Reading the interface of an aldolase minibinder

The starting design is a helical minibinder of 74 residues, resting mainly by its second helix and N-terminal region against ketohydroxyglutarate aldolase from Hyphomicrobiales. Nothing here has been measured: both structures and outcomes are computed predictions.

Target sequence: MAEIGILVMVDKDRQSDLDQVAKALEARGLRVEQKLPRFRTITGTADSSLIEQLKTVQGVASVRPQQGVQLPPMGDDIPQ

Starting binder: GFDDLDLDEILASDGGDDLLEFFINILKSVDDKDEIRRFFRRLEKAVNKYGSKNPKLIRVFKRIKKLYNAKMSQ

Modelled complex:
Amino acid sequence: MAEIGILVMVDKDRQSDLDQVAKALEARGLRVEQKLPRFRTITGTADSSLIEQLKTVQGVASVRPQQGVQLPPMGDDIPQ
Amino acid sequence: GFDDLDLDEILASDGGDDLLEFFINILKSVDDKDEIRRFFRRLEKAVNKYGSKNPKLIRVFKRIKKLYNAKMSQ
Repeated sequence: MAEIGILVMVDKDRQSDLDQVAKALEARGLRVEQKLPRFRTITGTADSSLIEQLKTVQGVASVRPQQGVQLPPMGDDIPQ
Repeated sequence: GFDDLDLDEILASDGGDDLLEFFINILKSVDDKDEIRRFFRRLEKAVNKYGSKNPKLIRVFKRIKKLYNAKMSQ
């Protein structure tokens, strides 16, 4: 079981309903962390197995996993 | 996808609020460099159109361009 970052794009015609779409995503297991209404974007974390279910939520245009922004190759991943 | 965003509408109204944060999310979520490049070019075009009226947008775009160049050099 892997918790991953998730980026959700909301349909253009649902931009004013972003909070409603976010609540529907939460009901399906997305832990919402950020809403960017001007960009029709909801971000959060979820079990990676939920991606296909999240795509089925009404008003969702796309669901993408997020990766950390890193400058590879680092050789060694040591906290500073 | 992100091609659906109307950048003219977004930048004409409120400009740079959350733009940097949004771009960081694109870099975290999109593996396809061609998709990133397409979005960046659209963003650059919109910033050129609205930036003279919004100095914050120009400052934000400079930071975005630095992140973009770093990502694309990987």

The binder's Phe2 lies against target Leu7, Met9 and Arg64, while its Leu5, Ile10, Leu19 and Phe22 gather around target Phe39. Binder Asn25 hydrogen-bonds to target Gln34 and Gln66, and binder Asp14 and Glu35 form salt bridges with target Arg38 and Arg64, respectively.

Each candidate is built on, and compared with, the best design so far, called the parent. Residues belong to the binder unless marked as the target's.

Problem: What does Ile10→Glu/Glu21→Tyr/Leu27→Met do to the starting design?

Solution: Predicted binding is greatly reduced. Position 10, in the first helix, trades nonpolar contact with target Phe39 for a salt bridge to target Arg38. In the second helix, Tyr21 loses the hydrogen bond to target Gln34, while Met27 reaches target Leu71. The gains apparently cannot offset the losses, though no single substitution can be blamed.

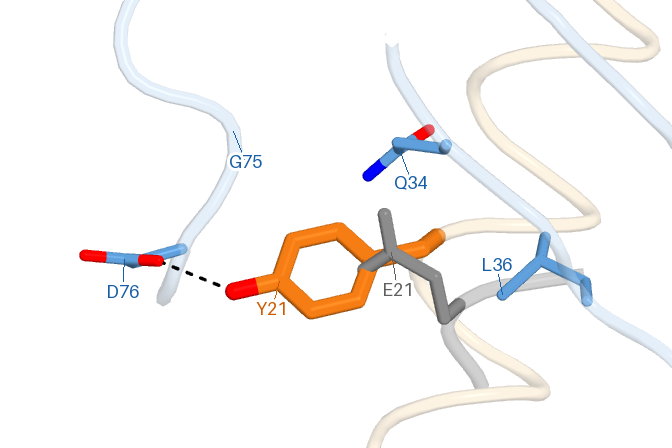
Glu21→Tyr near target Gln34 and Leu36, with the old side chain gray, the new one orange and target residues blue. In every panel, a dashed line is a polar contact in that particular model; the description keeps to bonds found in a majority of the models.

Problem: How does Gly1→Ser/Ala12→Ser/Ser29→Ala fare?

Solution: Predicted binding is improved, and this candidate becomes the parent. Ala29, in the second helix, gives up serine's hydrogen bond to target Gln66 but stays against target Leu7, which may favor a nonpolar neighbor. Asn25 gains a backbone hydrogen bond with target Gln66, and Asp14 loses its salt bridge. Ser1 and Ser12 make little or no contact, but their share cannot be separated.

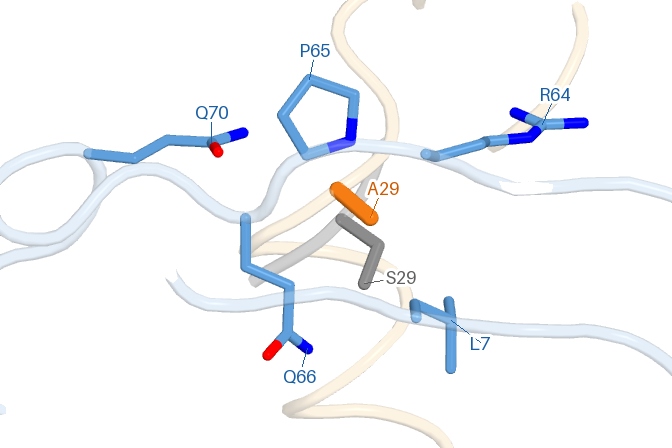
Ser29→Ala beside target Leu7, Arg64 and Gln66.

Problem: What follows from Ile26→Met/Lys28→Arg, both in the second helix?

Solution: Predicted affinity is higher, so both substitutions are carried forward in a new parent. Arg28 keeps lysine's contact with target Gln66 and backbone hydrogen bond to target Gln67, and also lies against target Leu71. Met26 brushes target Leu7. The extra reach of either side chain could be responsible.

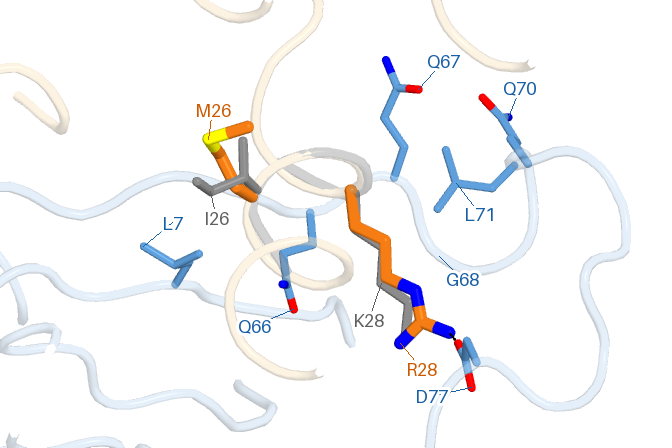
Lys28→Arg/Ile26→Met with target Leu7, Gln66, Gln67 and Leu71.

Problem: What is the effect of Glu21→Lys/Asp31→Val/Asp32→Ser?

Solution: Predicted binding is essentially unchanged, and the parent stays. Position 21 shifts from target Gln34 to target Leu36. In the loop after the second helix, Val31 loses the hydrogen bond to target Gln67, and position 32 remains out of contact. These acidic side chains seem dispensable.

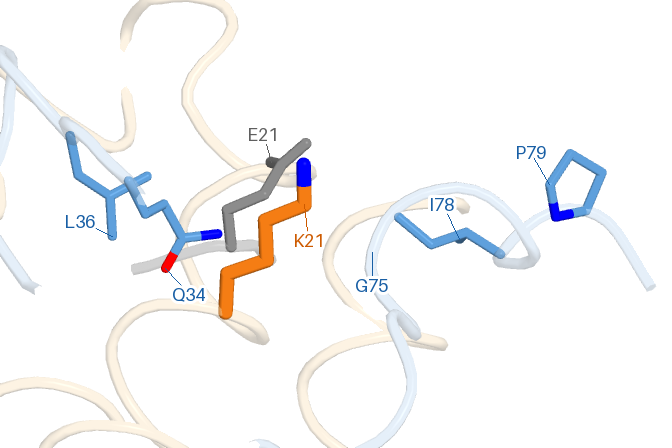
Glu21→Lys near target Gln34 and Leu36.

Problem: Does Gly15→Ala/Asp31→Val/Ser52→Lys make a difference?

Solution: The candidate is about level with the parent in predicted affinity. Val31 again drops its bond to target Gln67, this time settling against target Arg64. Of the other loop positions, 15 still only grazes target Arg38 and 52 stays clear.

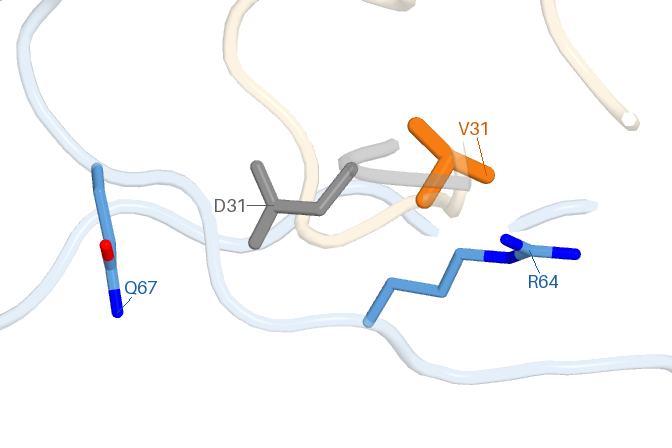
Asp31→Val with target Arg64 and Gln67.

Problem: What happens with Ser13→Gly/Lys62→Arg/Lys66→Arg?

Solution: Predicted binding holds steady. Loop residue 13 loses its hydrogen bond to target Arg38, apparently at little cost. Both arginines, in the fourth helix, preserve the positive charge and make no lasting target contact.

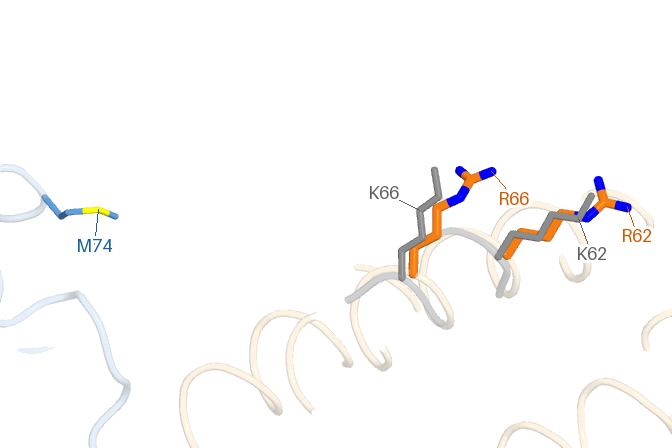
Lys66→Arg/Lys62→Arg, shown with target Met74.

Problem: How does the loop before the second helix respond to Gly15→Ala/Gly16→Ala?

Solution: There is no real change in predicted affinity. Ala15 rests on target Arg38 and Asp18 gains a salt bridge to it, while Ala16 makes no contact and Asn25 loses a hydrogen bond to target Gln66. These shifts may cancel.

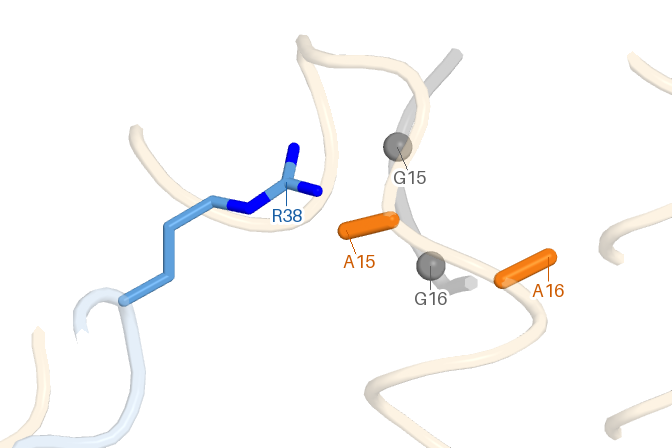
Gly15→Ala/Gly16→Ala near target Arg38.

Problem: And the pairing Gly15→Ala/Lys66→Arg?

Solution: Predicted binding stays about the same. Ala15 skims target Arg38, as glycine does, and Arg66 loses only a faint touch on target Met74. Both positions look peripheral.

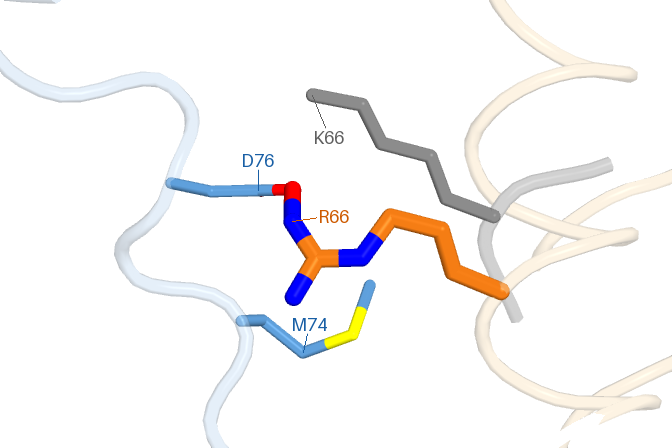
Lys66→Arg with target Met74 and Asp76.

Problem: Where does Phe2→Arg/Glu21→Phe lead?

Solution: Predicted affinity is lower. Near the N-terminus, Arg2 keeps contact with target Met9 but leaves target Leu7 and brings positive charge close to target Arg64. Lost packing and repulsion are plausible causes, although Phe21, which moves from target Gln34 to target Leu36, may contribute.

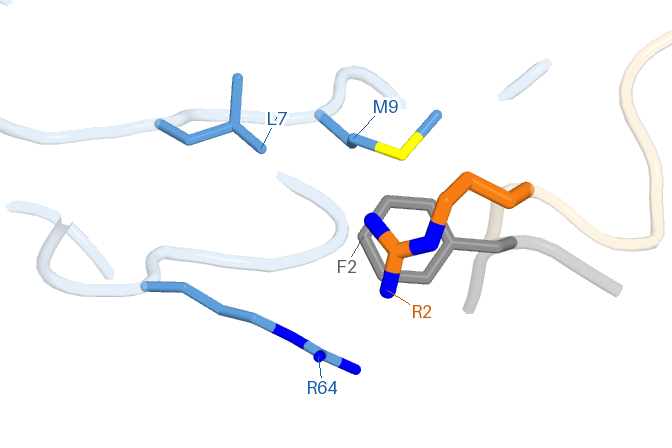
Phe2→Arg beside target Leu7, Met9 and Arg64.

Problem: What comes of Ser13→Trp/Arg28→Ser/Val30→Glu?

Solution: This candidate has reduced predicted binding. Trp13 loses the hydrogen bond to target Arg38, and Ser28 bonds to target Gln66 but no longer reaches target Leu71. Loop residue Glu30 forms a salt bridge with target Arg64 while Glu35 loses its own, suggesting an exchange with no net gain.

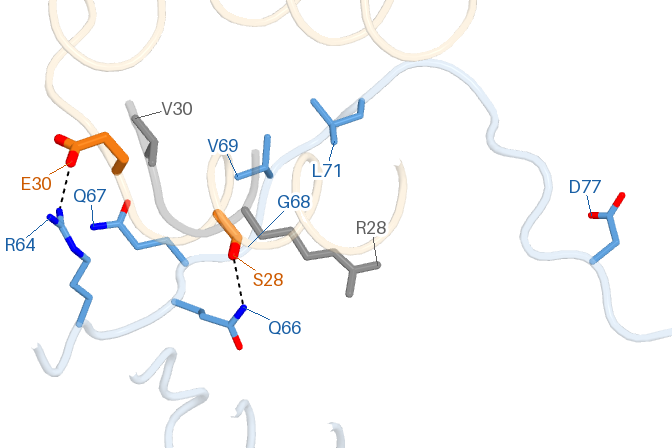
Arg28→Ser/Val30→Glu with target Arg64, Gln66 and Leu71.

Problem: How does Ile24→Val/Lys66→His/Leu67→Glu compare with the parent?

Solution: The two have similar predicted affinity. Val24, in the second helix, loses a light touch on target Leu71, and both fourth-helix positions let go of target Met74. That nonpolar contact appears to contribute little.

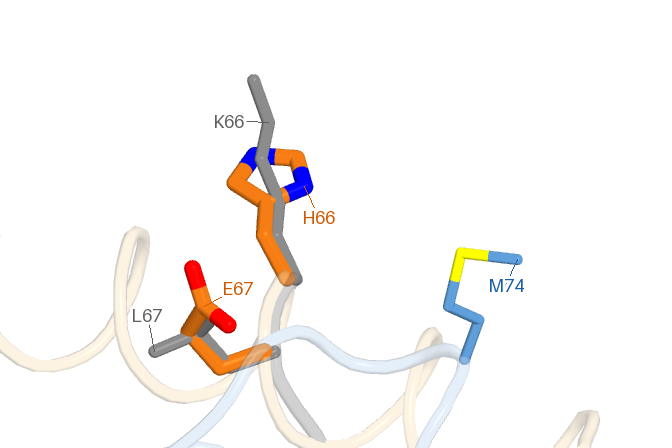
Lys66→His/Leu67→Glu near target Met74.

Problem: What is expected of Leu19→Ala/Leu27→Trp/Asp31→Tyr?

Solution: Predicted binding falls sharply. Ala19, in the second helix, still meets target Phe39 but offers much less nonpolar surface. Trp27 loses contact with target Leu71, and Tyr31 swaps the bond to target Gln67 for packing against target Arg64. Thinner cover of target Phe39 or poorly accommodated rings could each explain the drop.

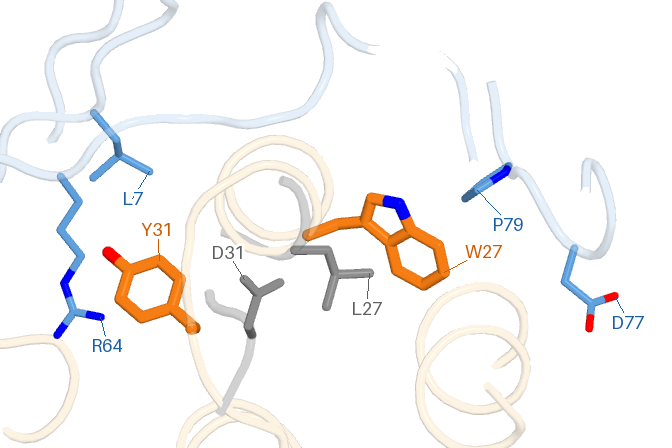
Leu27→Trp/Asp31→Tyr, with the old binder laid onto the new pose, near target Leu7 and Arg64.

Problem: Does Ser13→Gly/Glu21→Gln shift the balance?

Solution: Predicted binding is effectively unchanged. Gly13 again forgoes the hydrogen bond to target Arg38, and neutral Gln21 lies against target Gln34 and Leu36. Position 21 seems not to need a charge.

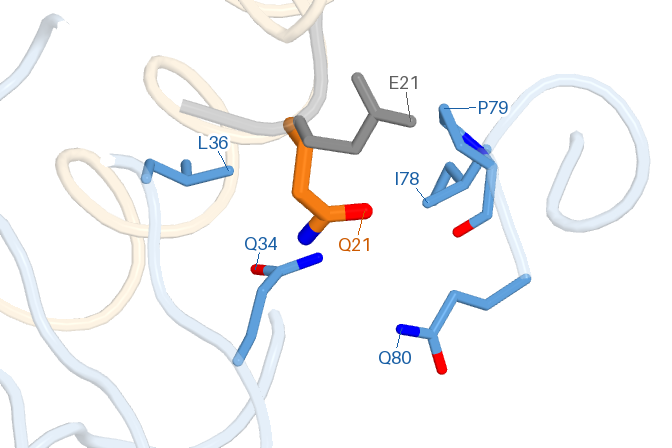
Glu21→Gln beside target Gln34 and Leu36.

Problem: What does Ile24→Tyr/Arg28→Val bring?

Solution: It lowers predicted affinity. Tyr24 spreads over target Leu71 and Met74, but Val28 falls short of target Leu71, and Asn25 loses its hydrogen bonds to target Gln66. The added packing may come at the price of a less favorable seating of the second helix.

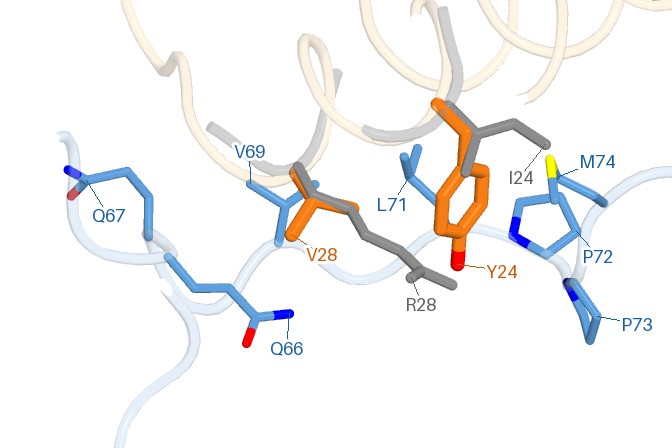
Arg28→Val/Ile24→Tyr with target Gln66, Leu71 and Met74.

Problem: How does Leu20→Arg/Glu21→Lys/Arg28→Ser turn out?

Solution: Predicted affinity barely moves. Ser28 again leaves target Leu71 and bonds to target Gln66, while Asn25 loses its bonds there. Lys21 touches target Gln34 and Leu36. Arg20, in the second helix, adds a salt bridge to target Asp76 that may compensate, so losing Arg28 is not always costly.

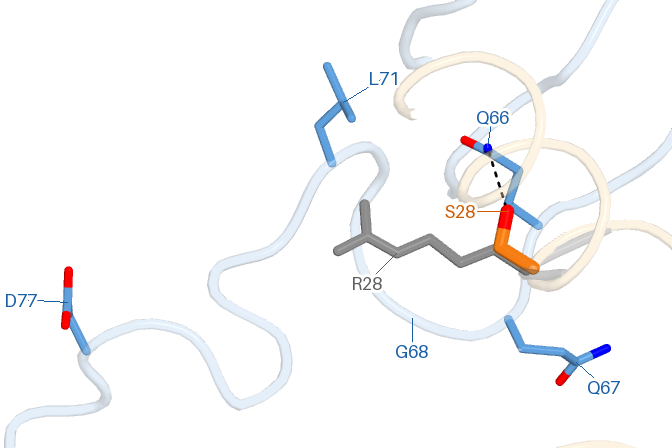
Arg28→Ser with target Gln66, Gln67 and Leu71.

Problem: What results from Ser13→Trp/Arg63→Asn/Gln74→Phe?

Solution: Predicted binding is reduced. Trp13 lies on target Arg38 instead of hydrogen-bonding to it, Asn63 in the fourth helix loses a faint contact with target Asp76, and terminal Phe74 stays clear. The contacts explain little; since glycine is tolerated at 13, tryptophan's bulk is a likelier suspect than the missing bond.

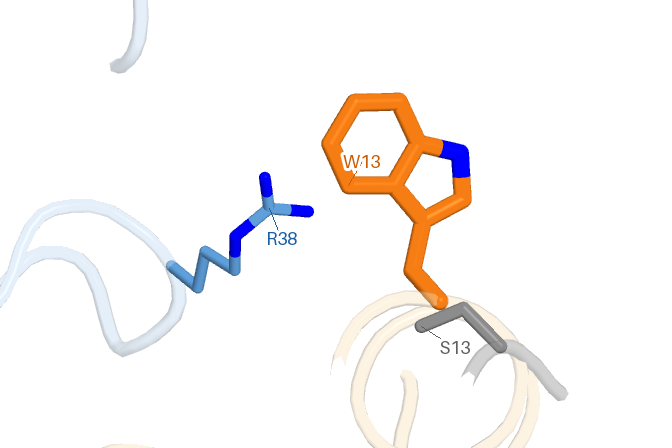
Ser13→Trp beside target Arg38.

Problem: What is the outcome of Ile10→Tyr/Phe22→His/Lys71→Arg?

Solution: Predicted affinity is far lower. Tyr10 stays on target Arg38 and Phe39 and adds a hydrogen bond to target Gln15, while Arg71 reaches target Val69. However, His22 loses target Thr41, Phe2 leaves target Leu7 and Arg64, and Asp4 loses its backbone bond with target Arg40. More polar rings around target Phe39 may unsettle the neighboring N-terminal contacts.

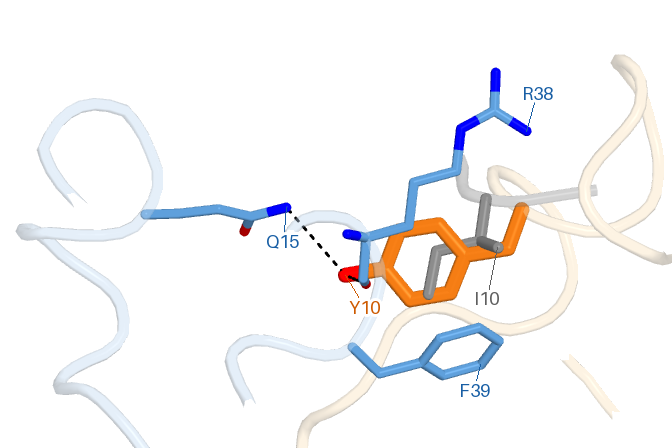
Ile10→Tyr with target Gln15, Arg38 and Phe39.

Problem: What does Glu21→Met/Leu27→Glu do?

Solution: It leaves predicted binding about where it was. Met21 keeps the contact with target Gln34, while Glu27 gives up target Leu71 and Leu67 slips off target Met74. This suggests that lost contact at 27 alone does not explain the earlier drop with tryptophan.

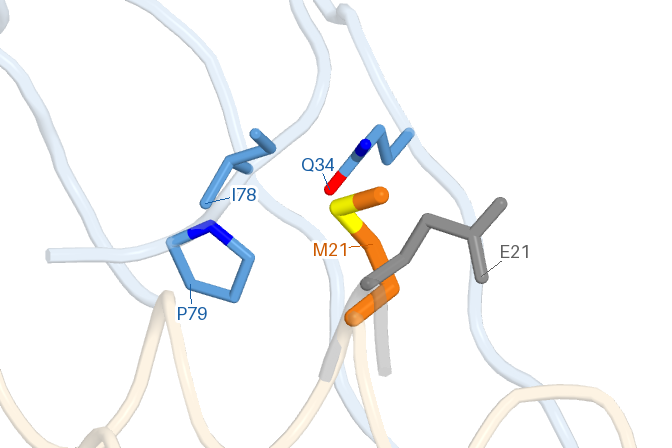
Glu21→Met near target Gln34.

The best design overall carries Gly1→Ser/Ala12→Ser/Ile26→Met/Lys28→Arg/Ser29→Ala. Its predicted binding is greatly improved over the start, and its interface is modelled with confidence.

Final binder: SFDDLDLDEILSSDGGDDLLEFFINMLRAVDDKDEIRRFFRRLEKAVNKYGSKNPKLIRVFKRIKKLYNAKMSQ

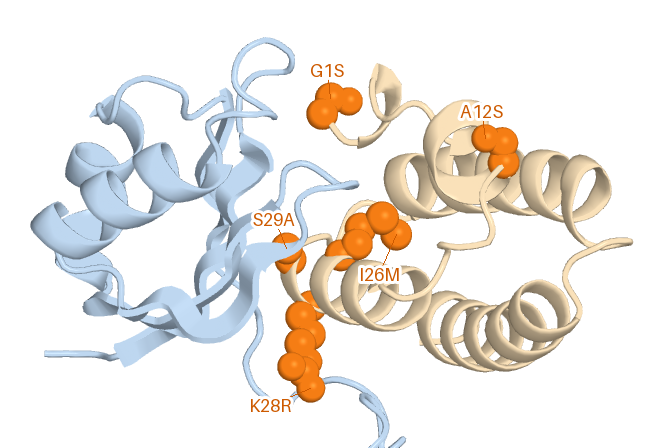
The final complex, with the target pale blue, the binder pale orange and side chains that differ from the start as orange spheres.

The predictions favor nonpolar cover for two target patches: Leu5, Ile10, Leu19 and Phe22 around target Phe39, and Phe2 with a small Ala29 against target Leu7. Alongside these, the favored design has Asn25 hydrogen-bonding to target Gln34 and Gln66, flexible Met26 nearby, a long Arg28 reaching target Leu71, and acidic Asp4 and Glu35 pairing with target Arg40 and Arg64. Positions 15 and 66 tolerate change, as does 21 with non-aromatic side chains.

Because the substitutions come in groups, the warnings are inferences. The predictions argue against polar or much smaller residues around target Phe39, positive charge at position 2 beside target Arg64, and bulky rings at 13, 21, 24, 27 or 31. They favor preserving the nonpolar center over adding salt bridges at its rim.